Designing a minibinder against FliJ

Target, flagellar protein FliJ from Aeoliella (possibly one domain of it): MSTYRSEFEALHKLRTRARDAHLARVADALRADTALSEQLTALDVQAQESRQMQLRARGKTIDPRIIMDLERYELVLKTQAASIHQQQQAVREELQKRRQQLAEAEQQVRVIEKLDDRRRERFEQEQARIEQRTMDEIATQQFLRRQSEDTRAAHS

Starting binder, 64 residues: MIKGLTKSELKYIEYKKQLKYNEKMAKVYRQAIKDGEDPEFNSLMAKFHEQNAKLYKMLVSLFS

In silico complex, binder last:
């Protein structure tokens, strides 16, 4: 028996799957952060569109209700932007929690890999010792055989 | 602890309420457009709520 067989294969697979699940959860949080940033940009575009509509309305004799509606809309956009900044803070706190969970899962994989490396090294060292003892035994038997032959020939 | 709900569970509940509210309001403004009421303004409000609904749907998923 000269091939190392790992005792940790099942545990390594389990810990790797856990690490991958945590990585996916980090990716979800990053995607949410990006979507919040994209929404802030969209609110800016909507605010610019509203200002353009107000400029057109002010350049004409028009119902003052239209101006009031657009001012209300801009307040709604501003209020939502503030809400999105708060949501982004919550998402970034969640991201930090998920990153810590990922780091812990990654460490668990490294622990198993290090234990397996130590067992492989010990196995290889023992195989080298066995091979050396076998070679020494062969050389000793060859020496004893040659010595016996020399003794027999001297009595000839 | 009064309720036993985590901060994450409270966020999930909040975002579900916001999702339902924005879906409802988008329908209200879309119906107002169909009824011939101020289509330019009501289109702005409908789009605003539809974009919010997309956002809250993702946040619900994140904190579920």
């Amino acid at each position: 028996m000269s091939t190392y067989r790992s005792e940790f294969e099942a545990l390594h697979k389990l810990r790797t799957r856990a690490r991958d699940a945590h990585l996916a959860r980090v990716a979800d949080a990053l995607r949410a952060d990006t979507a919040l940033s994209e929404q802030l940009t969209a609110l800016d575009v909507q605010a610019q569109e509203s200002r353009q509509m107000q400029l057109r309305a002010r350049g004409k004799t028009i119902d003052p209700r239209i101006i009031m509606d657009l001012e209300r809309y801009e307040l709604v956009l501003k209020t939502q932007a503030a809400s999105i900044h708060q949501q982004q803070q919550a998402v970034r706190e969640e991201l930090q929690k998920r990153r810590q969970q990922l780091a812990e899962a990654e460490q668990q994989v490294r622990v198993i890999e290090k234990l397996d490396d130590r067992r492989r090294e010990r196995f290889e060292q023992e195989q080298a010792r066995i091979e050396q003892r076998t070679m020494d035994e062969i050389a000793t038997q060859q020496f004893l055989r040659r010595q016996s032959e020399d003794t027999r020939a001297a009595h000839s | 602890m009064i309720k036993g709900l985590t901060k994450s569970e409270l966020k999930y509940i909040e975002y579900k309420k916001q999702l339902k509210y924005n879906e409802k309001m988008a329908k209200v403004y879309r119906q107002a457009i169909k009824d011939g009421e101020d289509p330019e303004f009501n289109s702005l409000m409908a789009k605003f709520h539809e974009q919010n609904a997309k956002l809250y749907k993702m946040l619900v998923s994140l904190f579920s």

The site is helical, mixing nonpolar target residues such as Leu36, Tyr73 and Val91 with polar ones such as Asp69, Gln80 and Gln87. The binder meets it mainly through its second helix. All structures and binding verdicts here are predictions, untested by experiment. Each step changes binder residues in the current lead, initially the starting design, and its changes carry forward only if it becomes the new lead.

1. Problem: Tyr15, in the first helix, hydrogen-bonds to target Gln87, and Leu59, in the second, rests against the same residue. What does p.Tyr15Ala/p.Leu59Tyr do? Solution: It is expected to hurt badly. No reliable binding mode emerges. Losing the hydrogen bond, crowding position 59, or both could be responsible.

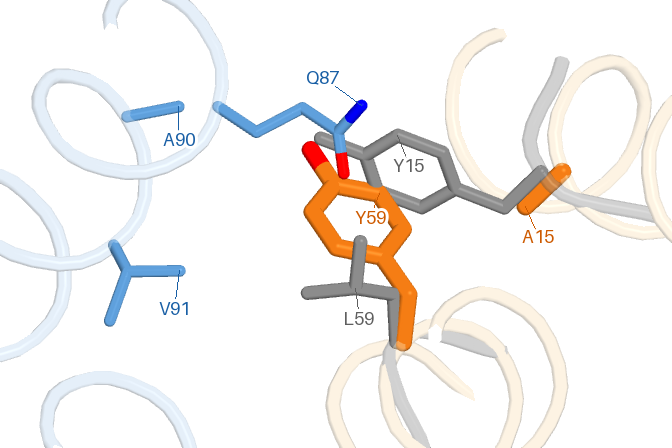
p.Tyr15Ala/p.Leu59Tyr near target Gln87, Ala90 and Val91, with old side chains gray, new ones orange and target residues blue. Here and below, any dashes link polar atoms that lie close in one sampled model; the text goes by what most predictions agree on, which may be fewer bonds.

2. Problem: Midway along the second helix, Gln51 hydrogen-bonds to target Gln46, while Leu55 touches target Leu36 and Ile84. How does p.Gln51Tyr/p.Leu55Ala fare? Solution: The pair is predicted to be very harmful. Both new residues contact target Gln39, and Tyr51 also reaches target Ala42, but the original contacts vanish. Alanine is probably too short to cover the nonpolar patch.

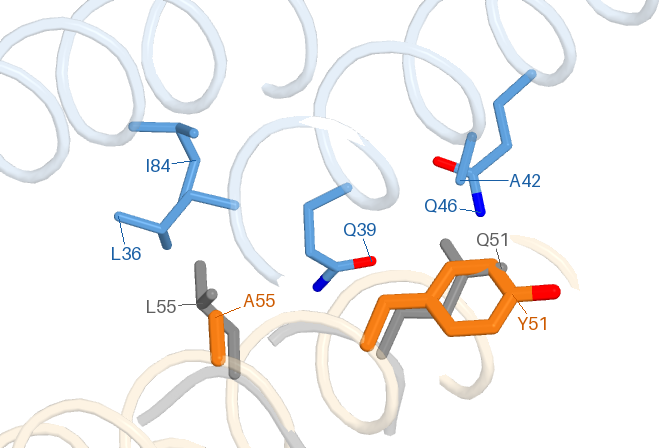
p.Gln51Tyr/p.Leu55Ala with target Leu36, Gln39, Gln46 and Ile84.

3. Problem: Met58 lies over target Ala32 and Ala35, and Leu59 against target Gln87. What follows from p.Met58Ile/p.Leu59Glu? Solution: Predicted binding suffers greatly, and the binder's placement becomes uncertain. Branched isoleucine may fit the alanines poorly, or glutamate may be costly to bury.

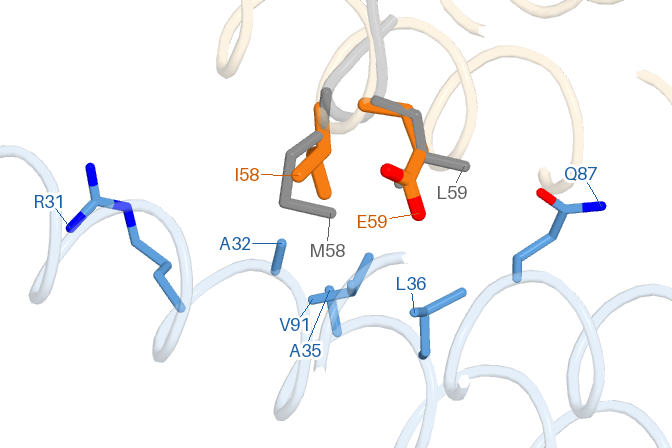
p.Met58Ile/p.Leu59Glu overlaid on the earlier pose, near target Ala32, Ala35 and Gln87.

4. Problem: Tyr56 grazes target Gln80 and Ser83. Near the binder's end, Leu62 nestles among target Asp28, Ala29, Val91 and Arg98, with a backbone hydrogen bond to the last. What about p.Tyr56Arg/p.Leu62Arg? Solution: This is expected to hurt severely, leaving no dependable pose. Arg62 would bring a long, charged side chain into a partly nonpolar pocket beside another arginine, though Arg56 may contribute.

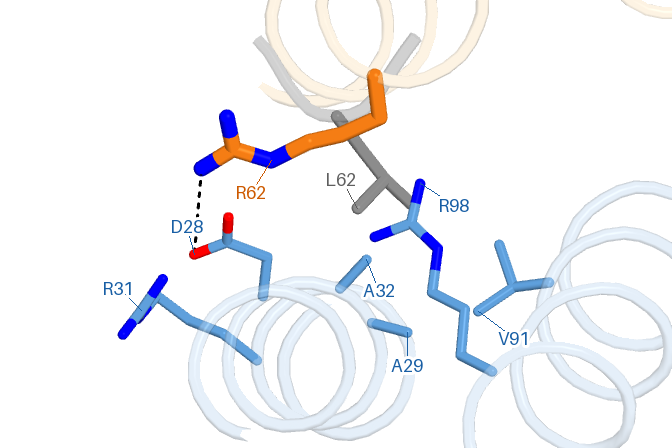
p.Leu62Arg among target Asp28, Ala29, Val91 and Arg98.

5. Problem: Early in the second helix, Glu40 and Leu44 touch target Met53, and Leu44 also meets target Tyr73. What is the effect of p.Glu40Tyr/p.Leu44Phe? Solution: It is predicted to be harmful. Both rings keep the old contacts and add target Leu70, but binder Phe48 loses target Leu43. The extra bulk may shift the helix.

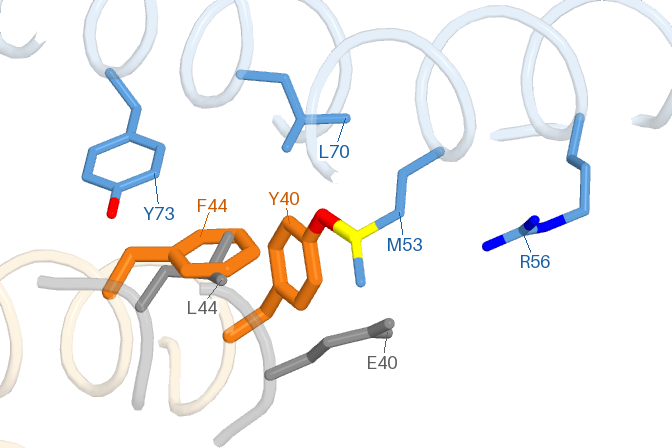
p.Glu40Tyr/p.Leu44Phe beside target Met53, Leu70 and Tyr73.

6. Problem: Leu44 sits on target Met53 and Tyr73, and Leu55 on target Leu36 and Ile84. How does p.Leu44Gly/p.Leu55Tyr compare? Solution: Great harm is predicted, with no convincing arrangement of the complex. Glycine tends to destabilize helices, and tyrosine may overfill the space at 55.

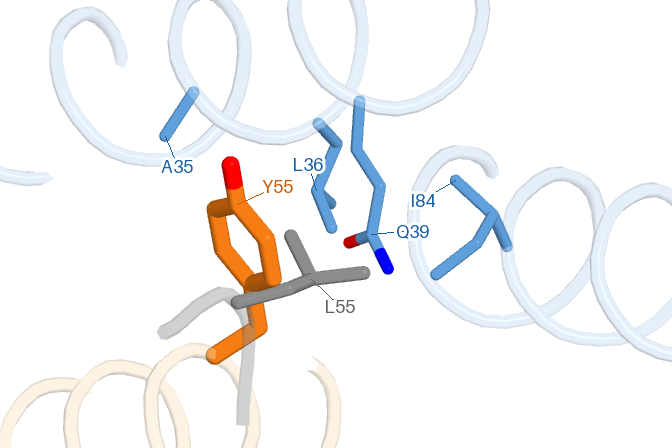
p.Leu55Tyr near target Ala35, Leu36, Gln39 and Ile84.

7. Problem: Tyr15 hydrogen-bonds to target Gln87, and Glu40 leans on target Met53. What does p.Tyr15Ser/p.Glu40Val do? Solution: The changes are expected to hurt. Neither new residue keeps a lasting contact, probably for lack of reach, although binder Phe41 gains target Arg72.

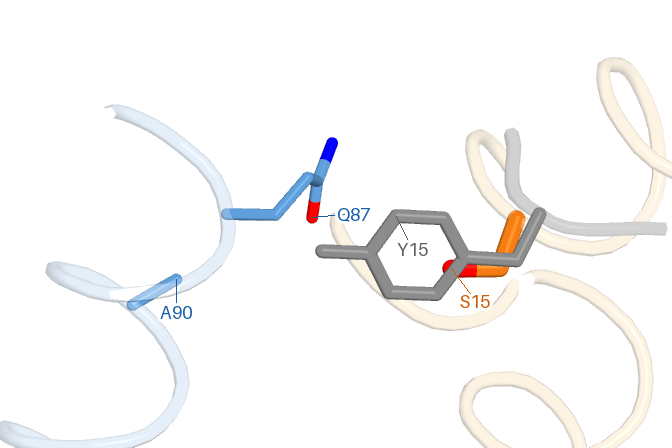
p.Tyr15Ser near target Gln87 and Ala90.

8. Problem: Asp38, in the binder's loop, lies close to target Asp69, which Phe41 also touches. What comes of p.Asp38Ser/p.Phe41Tyr? Solution: It is expected to help, and becomes the current lead. Ser38 makes no persistent contact, while Tyr41 stays against target Asp69. Relief of repulsion between the aspartates is a plausible reason, though the tyrosine may share the credit.

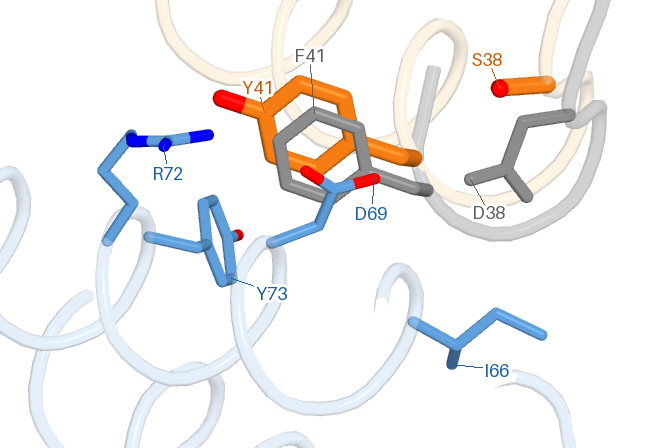
p.Asp38Ser/p.Phe41Tyr with target Asp69, Arg72 and Tyr73.

9. Problem: Asn52, in mid-helix, hydrogen-bonds to and rests on target Gln80, while Leu62 fills its pocket by target Val91 and Arg98. How does p.Asn52Asp/p.Leu62Ile fare? Solution: The result is predicted to be harmful. Asp52 retains only the hydrogen bond. Ile62 keeps its backbone bond but packs against just target Asp28 and Ala32, and binder Phe48 loses target Leu43. Looser packing or the new charge could explain it.

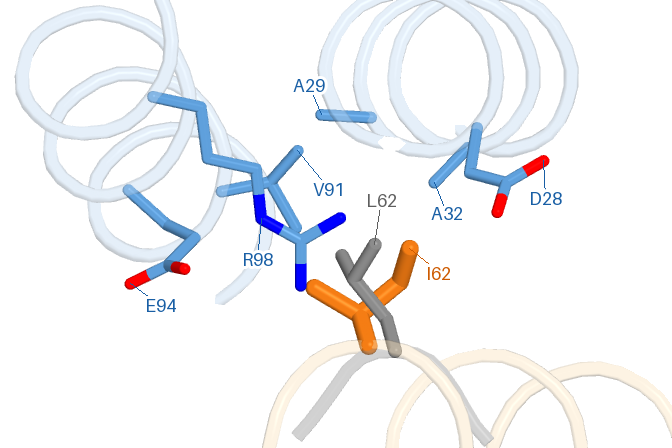
p.Leu62Ile among target Asp28, Ala32, Val91 and Arg98.

10. Problem: Phe48 contacts target Leu43, Val76, Leu77 and Gln80, and Leu59 contacts target Gln87. What about p.Phe48Leu/p.Leu59Thr? Solution: The pair is predicted to be helpful, giving a new lead. Leu48 keeps target Leu77 and Gln80, while Thr59 hydrogen-bonds to target Gln87 and touches Val91. Binder Gln51 gains a hydrogen bond to target Gln39, and binder Leu55 reaches target Ala35. Smaller side chains may let the helix settle better, with threonine suiting both its polar and nonpolar neighbors.

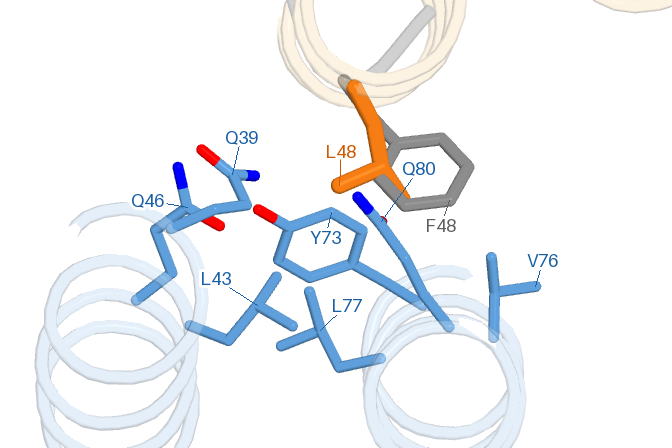
p.Phe48Leu with target Leu43, Val76, Leu77 and Gln80.

11. Problem: Leu62 occupies its pocket, and Phe63 lies on target Ala90 and Glu94. What follows from p.Leu62Val/p.Phe63Ala? Solution: It is expected to hurt considerably. Val62 keeps the backbone bond and touches target Ala29, Val91 and Glu94, but no longer packs against Asp28 or Arg98. Ala63 hardly reaches the target. Together they probably bury too little surface.

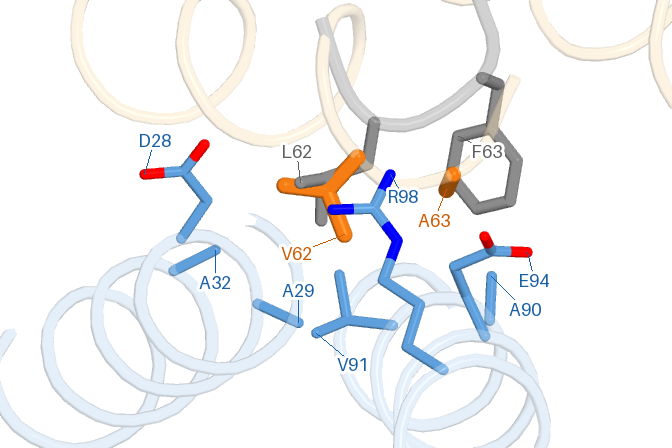
p.Leu62Val/p.Phe63Ala near target Ala29, Ala90, Val91 and Glu94.

12. Problem: Leu44 touches target Tyr73, and Thr59 engages target Gln87 and Val91. What is the effect of p.Leu44Met/p.Thr59Lys? Solution: The prediction is one of severe harm, without a trustworthy pose. As with tyrosine and glutamate, lysine may be too large for position 59, although none of these was tried alone.

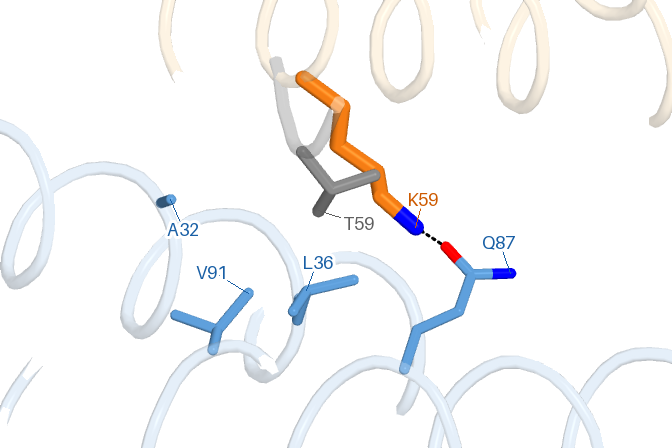
p.Thr59Lys near target Leu36, Gln87 and Val91.

13. Problem: Leu48 rests on target Leu77 and Gln80, and Leu62 on target Asp28, Ala29, Val91 and Arg98. How does p.Leu48Val/p.Leu62Ile compare? Solution: It is predicted to be harmless but no real gain, so the current lead stays. Val48 moves to target Tyr73 and Val76. Ile62 keeps the backbone bond and trades packing on target Val91 and Arg98 for Ala32 and Glu94. Isoleucine thus seems tolerable, casting suspicion on Asp52 in step 9, though the backgrounds differ.

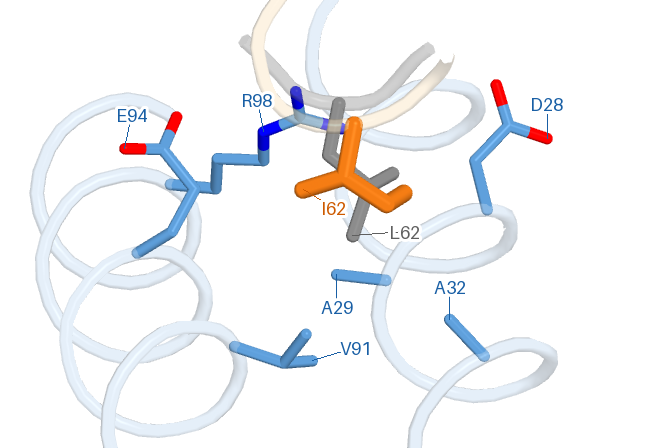
p.Leu62Ile with target Asp28, Ala29, Ala32 and Glu94.

14. Problem: Gln51 hydrogen-bonds to target Gln39, and Leu62 sits between target Ala29 and Val91. What does p.Gln51Leu/p.Leu62Tyr do? Solution: These changes are expected to hurt greatly, and no well-defined complex results. Leucine's side chain cannot hydrogen-bond, and tyrosine may be too bulky for the pocket.

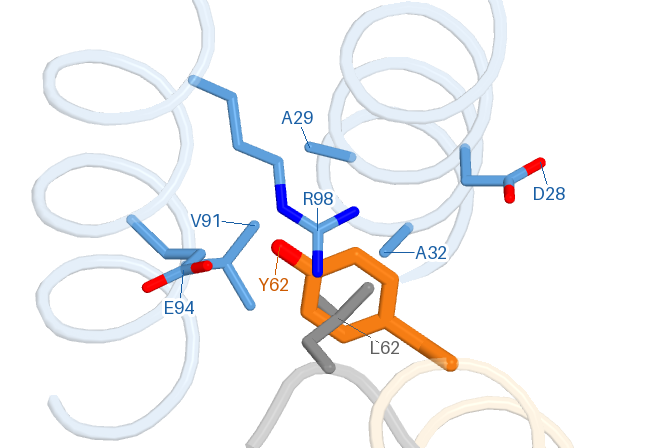
p.Leu62Tyr among target Asp28, Ala29, Val91 and Arg98.

15. Problem: Ser38 only brushes target Arg65 and Asp69, while Phe63 covers target Ala90 and Glu94. What comes of p.Ser38Asn/p.Phe63Pro? Solution: It is predicted to be very harmful. Asn38 hydrogen-bonds to target Asp69, but Pro63 makes only glancing contact, and binder Tyr56 loses a hydrogen bond to target Gln87. Together with step 11, this suggests that the ring at 63 matters.

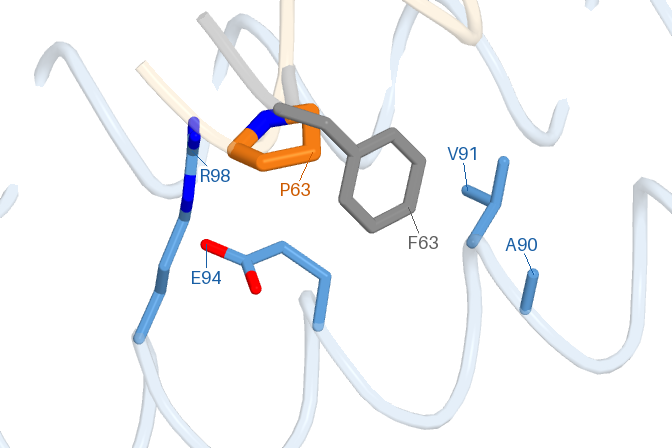
p.Phe63Pro near target Ala90, Glu94 and Arg98.

16. Problem: Lys11, in the first helix, touches target Ala90, and Met58 spans target Arg31, Ala32 and Ala35. How does p.Lys11Pro/p.Met58Trp fare? Solution: Expect it to hurt badly. Pro11 has no stable contact, Trp58 keeps only target Arg31, and binder Phe63 replaces Thr59 on target Val91. Proline may distort the helix, and tryptophan may be unable to lie close against the alanines.

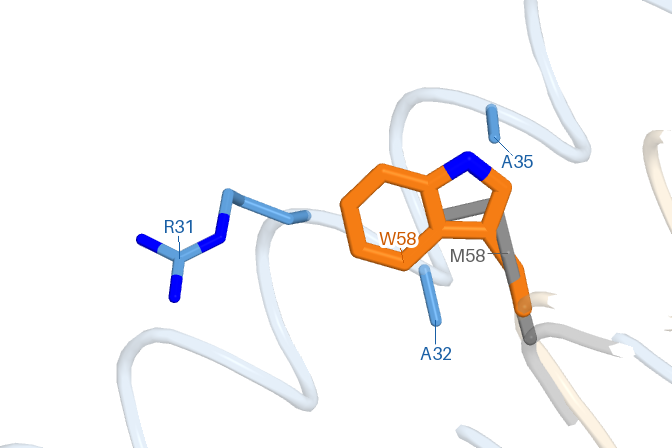
p.Met58Trp beside target Arg31, Ala32 and Ala35.

17. Problem: Gln51 bonds to target Gln39, and Leu55 contacts target Ala35, Leu36, Gln39 and Ile84. What about p.Gln51Glu/p.Leu55Pro? Solution: The pair is predicted to be harmful. Glu51 loses the hydrogen bond, Pro55 loses target Ala35, and binder Leu62 packs on target Ala32 instead of Arg98. A proline in mid-helix probably strains the backbone.

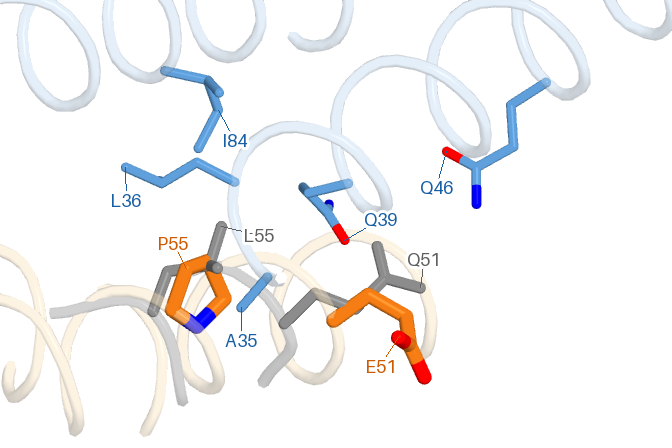
p.Gln51Glu/p.Leu55Pro with target Ala35, Leu36, Gln39 and Ile84.

18. Problem: Leu44 lies against target Tyr73, and Met45 against target Val76. What follows from p.Leu44Lys/p.Met45Ala? Solution: It is expected to help, and becomes the current lead. Lys44 still touches target Tyr73, while Ala45 has no regular partner. In the first helix, Lys11 gains a salt bridge to target Glu93, Asn22 hydrogen-bonds to target Gln80, and Tyr15 shifts its packing from target Gln87 to Ala90. Binder Gln51 loses its hydrogen bond, and Leu48 lets go of target Gln80. The local contacts do not explain the gain, which may come from a repositioning of the binder.

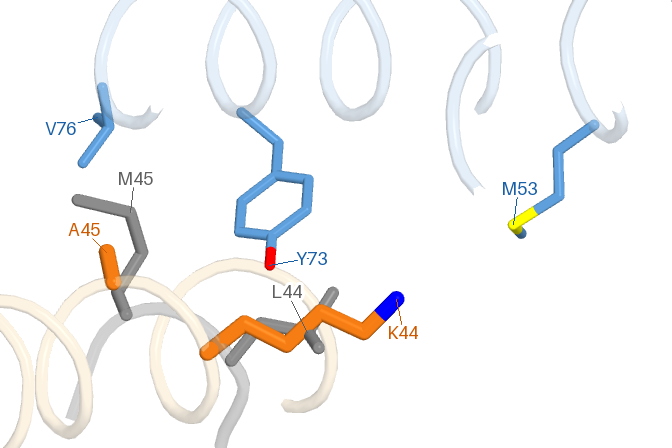
p.Leu44Lys/p.Met45Ala near target Met53, Tyr73 and Val76.

19. Problem: Glu14, in the first helix, has no consistent target contact, while Leu62 remains in its pocket by target Val91 and Arg98. What does p.Glu14Ser/p.Leu62Arg do? Solution: It is predicted to be severely harmful, with the pose again unresolved. Arg62, shared with step 4, is the likelier cause, though serine could weaken the first helix.

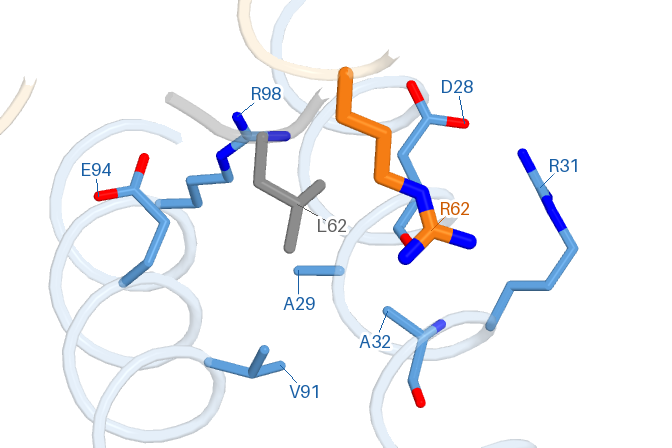
p.Glu14Ser/p.Leu62Arg overlaid on the earlier pose, with position 62 near target Asp28, Val91 and Arg98.

The best design comes from step 18 and carries p.Asp38Ser/p.Phe41Tyr/p.Leu44Lys/p.Met45Ala/p.Phe48Leu/p.Leu59Thr. Its interface is confidently modelled and predicted to be far better than the starting one.

Final binder: MIKGLTKSELKYIEYKKQLKYNEKMAKVYRQAIKDGESPEYNSKAAKLHEQNAKLYKMTVSLFS

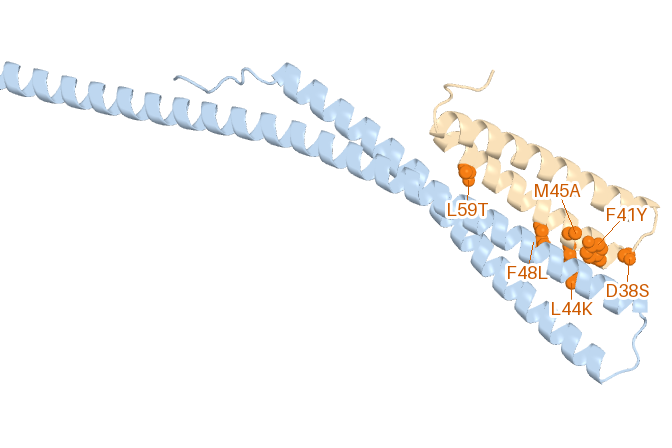
The final complex, with the target pale blue, the binder pale orange and side chains that differ from the start as orange spheres.

Since changes came in pairs, single-position preferences are inferences. The predictions favor a helix with closely fitting nonpolar side chains: leucine or perhaps valine at 48 by target Tyr73, Leu55 on target Leu36 and Ile84, Met58 over target Ala32 and Ala35, leucine or perhaps isoleucine at 62 by target Ala29, and Phe63 on target Ala90 and Glu94.

They also favor neutral hydrogen-bonding partners for target Gln80, Ser83 and Gln87, supplied by binder Asn22, His49, Asn52, Tyr56 and a compact Thr59. At one end, uncharged Ser38 bonds to target Asp69 in the final model, while Tyr41 and Lys44 lie against target Tyr73. At the other, Lys11 pairs with target Glu93 and Tyr15 covers target Ala90.

The predictions argue against an acidic residue beside target Asp69, long or bulky residues at 59, arginine or tyrosine at 62, large rings at 55 or 58, shrinking 15, 55 or 63, and proline or glycine within the helices.